Our target is a LysM domain-containing protein from Pseudomonadota: MVTKAQARPKTDFERWQDYINTSTQHPDRWNGYDCDIQAAVAEYNRYLMGNAGYLPLDWHVVKAMVWVETGADSEAWATRPMQIGNLGDPALNTLLRGEEGSDLIVPPAIRTRLNAGLARTVPAWNIRAGVGYLLTRMAKFDVRSVRDADDKVYEVAVKAGDSFDKIARAQGATLAEMRALNPNAATLKSGQVVKYRKAAMRKVITGWRPVTTQNIAALYNHGDAAYIRKLDYVLTLIPKIGTAACK

We start from this nanobody, numbered sequentially along its chain: EVQVVESGGGLVQPGGSLRLSCAASGFTSSEFSGLMGWYRQAPGNQHERVAIITFDGEAYYPDSVKGRFTISRDNAKNTGYLQMNSLKSEDTAVYYCATTLYRRGILQKLYWGQGTQVTVSS

Modelled complex:
């Protein structure tokens, strides 16, 4: 039963909603990063489109992340809208070092320019770093035998003491290719002719995790219990309020 | 419920053109069509993506159709189009429109239409 005497205090989430609602009333603020977000997302989409199962990332998702990441800190808004690169957070270093598969995700044009200074102080570069980290976390990787462009089958005679592994290393092939081309060679005898193709074991992208608010919260931001609720809320607002036209 | 409906298929001679339309509907007030794509399937084959376009109009094509096919969209009408020029017999297939919805949870699942037949024969 509600009395007429007092309204209850707002929760932290309700205060955060008020901040977001107020921000939507100022188009310069609400749309202020839209073009930087669209540019960064387009750069990654163009680079990644050829990968198995890749669907272009929707830049509206990244806009929602920008608003959720900076809702409590106006200083971070001016420099780090996606909050990647905070001291003690290894995500930026992972990205800069090409670790955890990020070497397959970040376009070379971004990778050659991106550094810790740009990522921490220039919003457009913080957004590029954040998108790169997000996509790295959504990607699945495995090490696979990848044939060289030369798809020719070669032959070589087995020498005393050889194994498929030794022959593969010597000829620039992989154990997987040797086994595939020589299925009946359970043991190798000196003078026996075996086949190979040139190939190497390489890290490749094998698939993608769905870009859902649950996966973003789990894989990008670990510490905010309200992250899913915040993303869901901002995502309901973006279509109602509109976005900036970019050149 | 979201519905995706293709139109514009038909019979055309080699070298001819067709324009396919894709109408997406059934959105709530907080939803819109995100990605729109065109896929085709010839008998005995899996689906092949021939075009995909982002909400902002960035389009992507495989080499097999690049330069001949153009995807476009009218976001106000939730409608997409595929202009197919210089058609070849190997373009004969059922063409499916697919879209993602922008909604809670950001599902990258494609919602498929029923397909429209394109036949290229002399």
């Amino acid at each position: 039963m509600v009395t007429k005497a007092q309204a209850r205090p707002k929760t932290d989430f309700e205060r955060w909603q008020d901040y977001i609602n107020t921000s939507t009333q100022h188009p310069d603020r609400w749309n202020g990063y839209d073009c930087d977000i669209q540019a960064a997302v387009a750069e990654y989409n163009r680079y990644l489109m050829g990968n198995a199962g890749y669907l272009p990332l929707d830049w509206h998702v990244v806009k929602a992340m920008v608003w959720v990441e900076t809702g409590a800190d106006s200083e971070a808004w001016a420099t780090r809208p996606m909050q990647i690169g905070n001291l003690g957070d290894p995500a930026l270093n992972t990205l800069l070092r090409g670790e955890e598969g990020s070497d397959l995700i970040v376009p070379p044009a971004i990778r050659t320019r991106l550094n810790a200074g740009l990522a921490r102080t220039v919003p457009a570069w913080n957004i590029r770093a954040g998108v790169g980290y997000l996509l790295t976390r959504m990607a699945k990787f495995d090490v696979r035998s990848v044939r060289d462009a030369d798809d020719k089958v070669y032959e070589v005679a087995v020498k005393a003491g050889d194994s498929f592994d030794k022959i593969a290393r010597a000829q620039g092939a992989t154990l997987a290719e040797m086994r595939a081309l020589n299925p009946n060679a359970a043991t190798l005898k000196s003078g026996q002719v075996v086949k190979y193709r040139k190939a190497a074991m390489r890290k490749v992208i094998t698939g993608w995790r769905p870009v859902t608010t649950q996966n973003i919260a789990a894989l990008y931001n670990h510490g905010d219990a309200a992250y899913i609720r915040k993303l869901d809320y901002v995502l309901t607002l973006i279509p109602k309020i509109g976005t900036a036209a970019c050149k | 419920e979201v519905q995706v409906v293709e139109s514009g298929g038909g019979l055309v001679q080699p070298g001819g053109s067709l324009r396919l339309s894709c109408a997406a509907s059934g959105f709530t007030s907080s939803e819109f069509s995100g990605l729109m794509g065109w896929y085709r399937q010839a008998p005995g084959n899996q689906h092949e993506r021939v075009a995909i376009i982002t909400f902002d109009g960035e389009a992507y094509y495989p080499d097999s159709v690049k330069g001949r096919f153009t995807i476009s969209r009218d976001n106000a009408k939730n409608t997409g189009y595929l202009q197919m020029n210089s058609l070849k017999s190997e373009d004969t297939a059922v063409y499916y429109c697919a879209t993602t919805l922008y909604r809670r949870g950001i599902l990258q699942k494609l919602y498929w239409g029923q397909g429209t037949q394109v036949t290229v024969s002399s």

Every structure and binding outcome here comes from prediction, and none has been measured.

The first step is R104->Y/L107->Y, in the binder's CDR3, and versus the starting design this variant is probably the stronger binder. R104 gives up a salt bridge with target D232, and the tyrosine lies against target helix residues L235 and T236. Where L107 only grazes target V211 and T212, Y107 rests on target D58. The rings may more than repay the lost contacts, which include the salt bridge from binder E58 to target R46. We carry both edits forward.

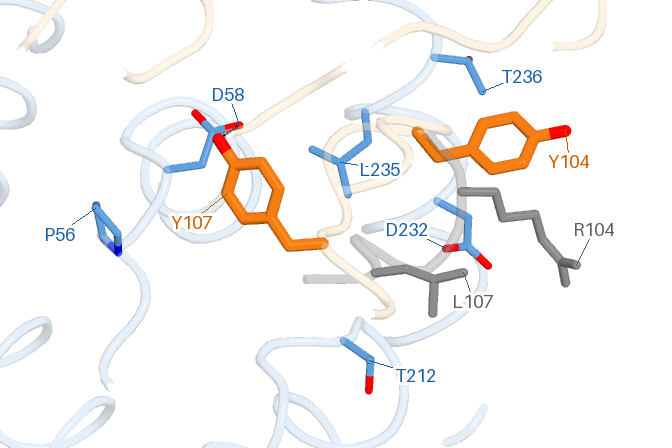
R104->Y/L107->Y near target D58, D232, L235 and T236, with old side chains gray, new ones orange and target residues blue. Each close-up shows one of several predicted models, with close polar atoms joined by dashes; the discussion ignores those that don't recur across predictions.

Next comes G105->I/I106->P, predicted to be a strongly affinity-reducing change. Beforehand, binder G105 skims target D58, V61 and L235, while I106 sits against target T212, T213 and L235. The variant cannot be placed reliably, but added bulk beside a rigid proline could distort the loop.

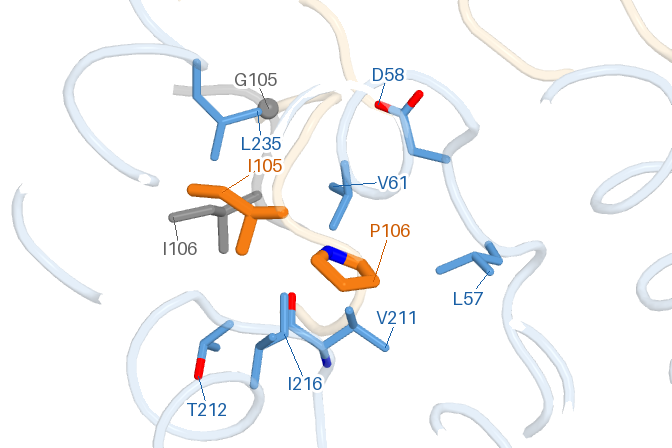
G105->I/I106->P, overlaid on the earlier pose, near target D58, V61, T212 and L235.

Under L35->F/T100->K/Y104->F, predicted binding is severely impaired. Binder L35, in CDR1, normally covers target L55 and P56, and binder T100 brushes that same leucine. Y104, on the target helix, loses its hydroxyl. With no trustworthy new pose, we cannot apportion the blame.

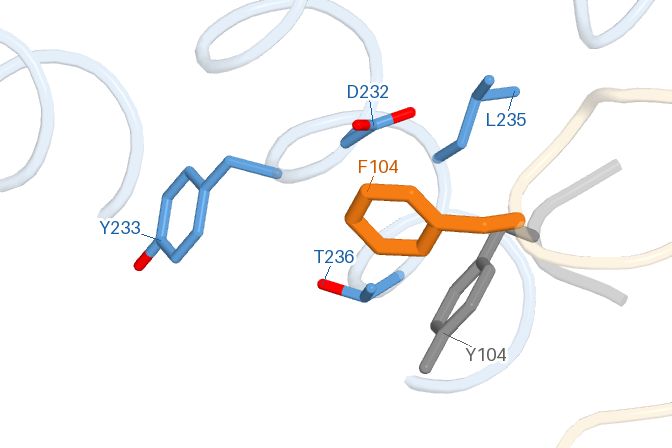
Y104->F, overlaid on the earlier pose, near target L235 and T236.

In the modelled complex, G105->Y/L110->W binds less favorably than the best design so far. Binder L110 has no lasting contact to lose, whereas G105 lies close to the target, where a tyrosine may not fit. The variant's placement is too uncertain to confirm that.

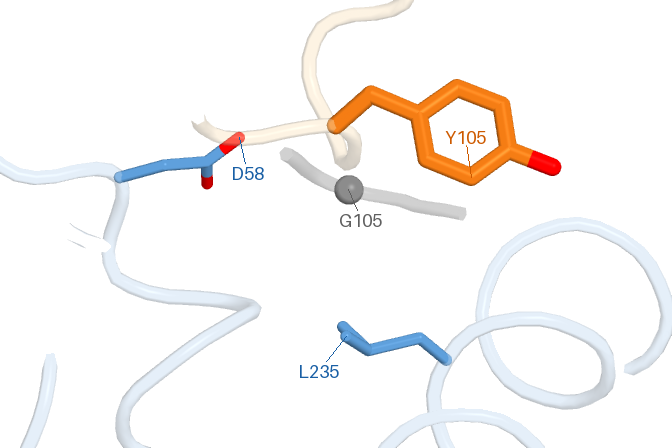
G105->Y beside target D58 and L235.

The T100->E/L110->Y variant probably binds the target much worse. The original residues offer only a light touch from T100 on target L55, and no dependable pose emerges. A charge beside that leucine could be costly, but the contacts do not settle it.

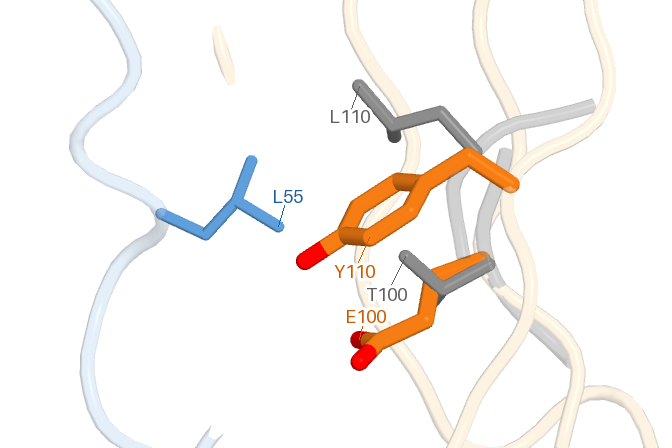
T100->E/L110->Y, overlaid on the earlier pose, with target L55.

F32->Y/G105->A/L110->Q is predicted to strengthen binding greatly. Alanine's methyl group turns a glancing contact into packing against target D58. Binder Y32 and Q110, at positions previously without steady contact, just reach target D58 and L55, respectively. Elsewhere, binder Y102 settles on target D58, Y104 on target P239 and Y107 on target L55. The whole loop seems better seated, though no single edit can claim the credit. With all three, this becomes the best design so far.

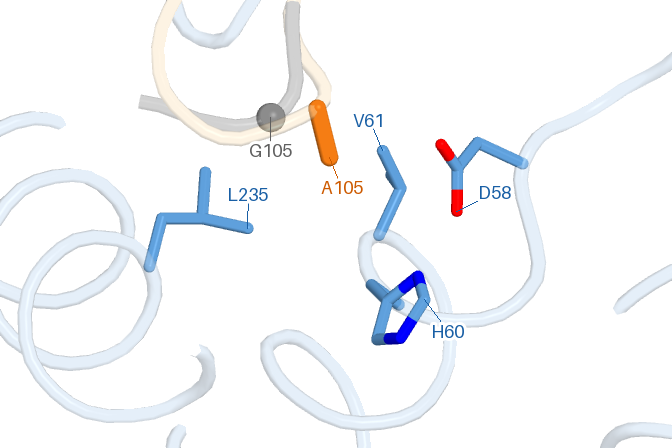
G105->A among target D58, H60, V61 and L235.

Versus that design, L35->I/D56->S/I106->L is probably a far weaker binder. Both hydrophobic replacements keep their partners. Serine, however, drops the hydrogen bond from binder D56, in CDR2, to target W59, and binder Y102 leaves target D58. Aspartate is a good acceptor for tryptophan's ring NH, so its removal plausibly contributes.

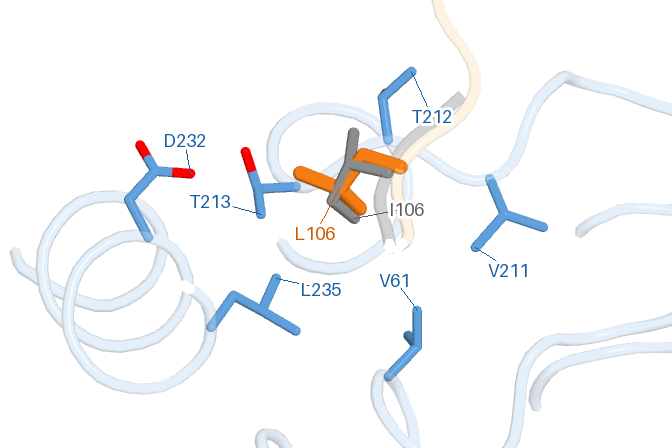
I106->L near target T212, T213 and L235.

The next step, I106->L/K109->E, is computed to reduce affinity sharply. Binder position 109 makes no stable contact either way. This time L106 only skims target T212 and T213 and loses L235, while binder Y102 and A105 come off target D58. Despite new contacts with target H60 and P210, this suggests that isoleucine's shape suits the loop better, although the charge reversal may also matter.

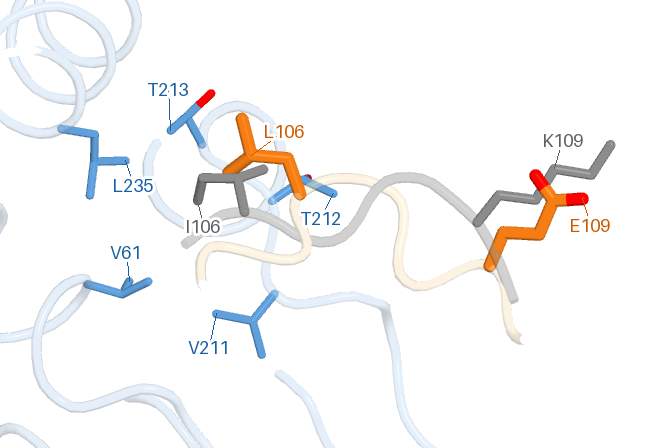
I106->L/K109->E with target V61, T212, T213 and L235.

With L35->I/M36->I, modelled binding is impaired. I35 still covers target L55 and P56, and binder residue 36 stays out of steady contact. Yet binder Y60 loses target P56, and Y102 loses target D58, so reshaping CDR1 may nudge its neighbors.

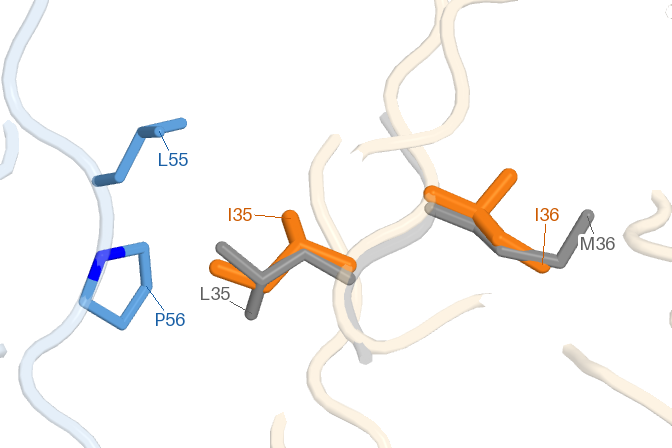
L35->I/M36->I with target L55 and P56.

In the computed complex, T54->S/Y104->L binds far less favorably than the best design so far. Binder T54 merely brushes target P56, but Y104 spans target L235, T236 and P239. Leucine may cover that helix less well than a broad ring, though we have no reliable pose to check.

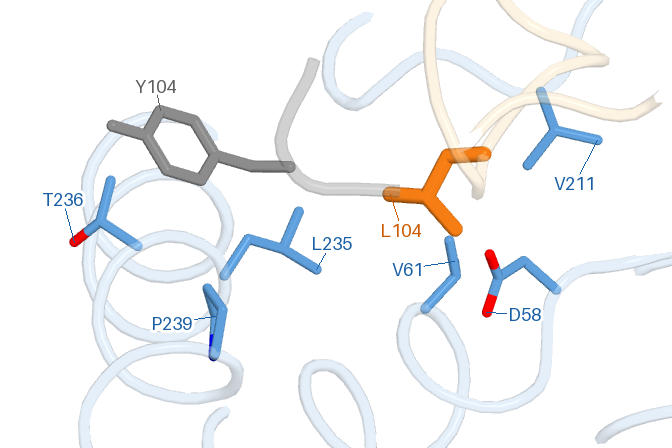
Y104->L, overlaid on the earlier pose, near target L235, T236 and P239.

The Y102->L/A105->G/Y107->V variant binds much worse, probably. Binder positions 102 and 105 both stop packing against target D58. V107 keeps target P210 and adds a backbone hydrogen bond with target V211, but lets go of L55. That bond apparently cannot make up for what the smaller side chains surrender.

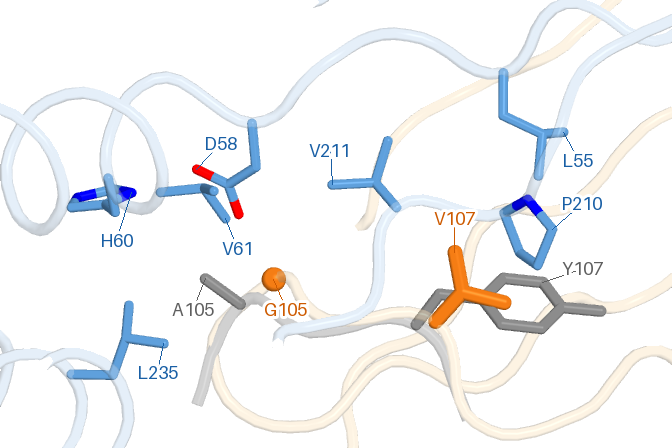
A105->G/Y107->V near target L55, D58, P210 and V211.

E58->L/T100->D/Y102->N is expected to weaken binding greatly. Binder L58 finds target A42, D100 still grazes target L55, and N102 replaces ring packing on target D58 with a hydrogen bond. Meanwhile, binder Y104 loses target P239 and Y107 loses target P210. Again, a new polar contact seems a poor trade for aromatic coverage.

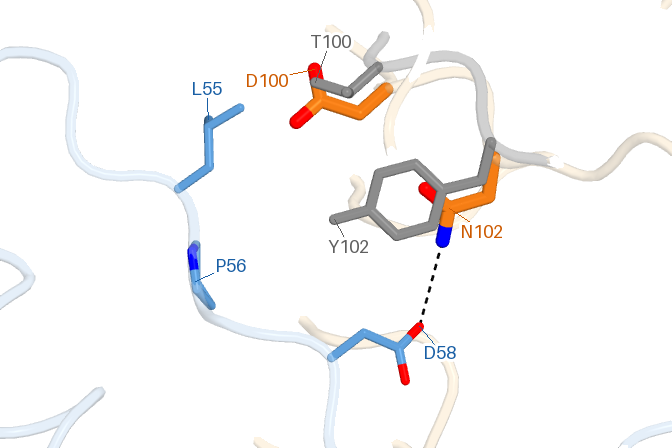
T100->D/Y102->N near target L55, P56 and D58.

Against the best design so far, E58->Y/Y102->R is probably much the weaker binder. Binder E58 has no steady partner by now, while Y102 lies on target D58. You might expect arginine to pair with that aspartate, but no convincing pose appears, so the ring's shape may count for more than opposite charge.

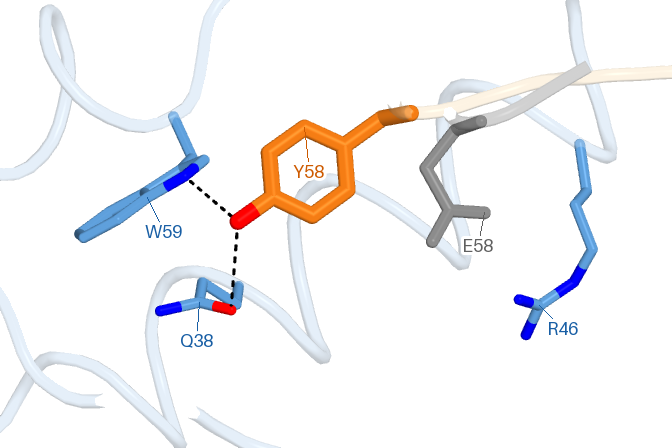
E58->Y with target Q38, R46 and W59.

L35->I/A59->T/Y107->V is predicted to bring a large loss of affinity. Binder residue 59 has no regular contact before or after. I35 keeps target P56 but loses L55, and V107 trades target L55 and P210 for faint contact with V211 and T212. Uncovering the hydrophobic L55 is a plausible cost.

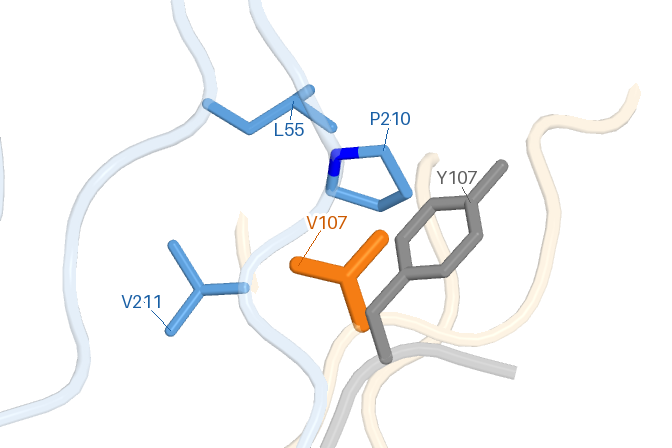
Y107->V near target L55, P210 and V211.

Under L35->Y/I106->H, computed binding is badly impaired. Both edits put more polar rings where aliphatic side chains fit, L35 on target L55 and P56, and I106 on target T212, T213 and L235. Shape or polarity could be at fault, but the new contacts are unresolved.

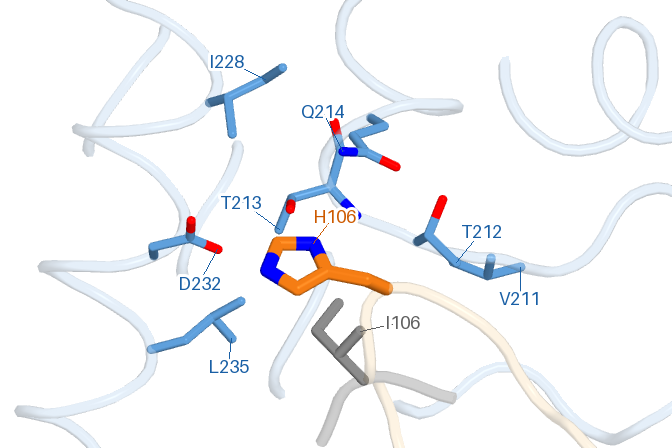
I106->H, overlaid on the earlier pose, near target T212, T213 and L235.

As modelled, L35->N/Y102->F/Q110->H binds far less favorably than the best design so far. Binder L35 and Q110 both border target L55, and Y102 loses its hydroxyl near target D58. Asparagine seems ill suited to a hydrophobic patch, though without a secure pose any of these edits could be responsible.

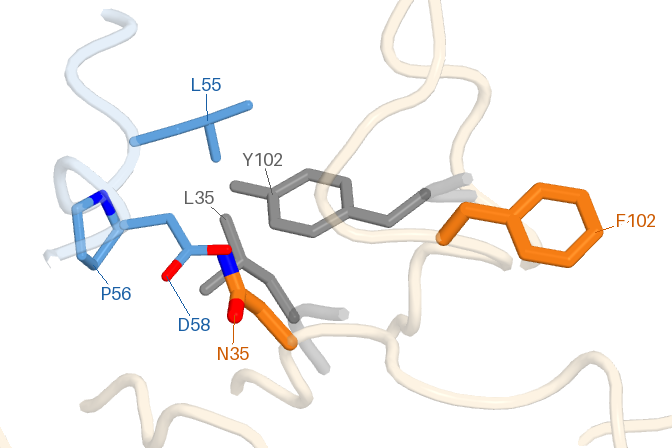
L35->N/Y102->F with target L55, P56 and D58.

The T54->E/I106->V variant probably binds much worse. It brings a charge near target P56 and shortens the side chain that rests on target T212, T213 and L235. Either could hurt, and the variant has no well-defined placement to distinguish them.

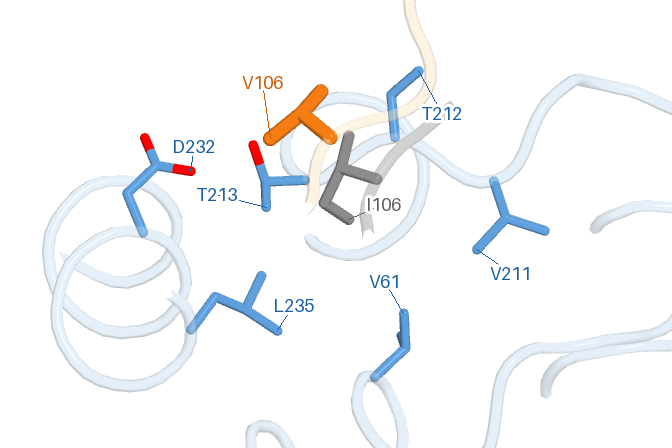
I106->V, overlaid on the earlier pose, near target T212, T213 and L235.

The best design overall therefore carries F32->Y/R104->Y/G105->A/L107->Y/L110->Q. Its interface is confidently modelled, and it is predicted to bind far better than the start: EVQVVESGGGLVQPGGSLRLSCAASGFTSSEYSGLMGWYRQAPGNQHERVAIITFDGEAYYPDSVKGRFTISRDNAKNTGYLQMNSLKSEDTAVYYCATTLYRYAIYQKQYWGQGTQVTVSS

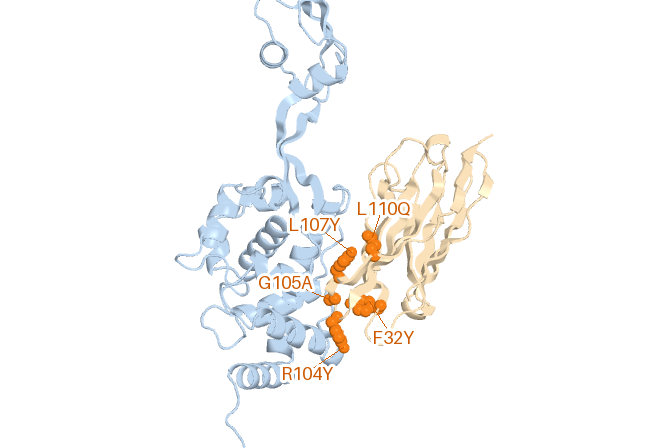
The whole final complex, target pale blue and binder pale orange, with side chains that differ from the start as orange spheres.

So what does this target want? The predictions favor broad packing from CDR3: tyrosine at 104 along target L235, T236 and P239, tyrosine at 107 over target L55 and P210, and tyrosine at 102 with a small alanine at 105 against target D58. They also favor isoleucine at 106 on target T212, T213 and L235, and leucine at 35 on target L55 and P56.

Around these, binder I52 and Y60 cover target M49 and P56, with Y60 extending to target N45 and R46, and binder R49 hydrogen-bonds to the target backbone at M49 and Y54. None of those binder residues is edited, so their alternatives are untested. Binder D56 supplies a hydrogen bond to target W59 that appears worth keeping.

The predictions disfavor variants with bulk at binder position 105, charge at 100, non-aromatic replacements for those CDR3 tyrosines, or even conservative swaps at 35 and 106. Because every step combines edits, each of these preferences remains an inference.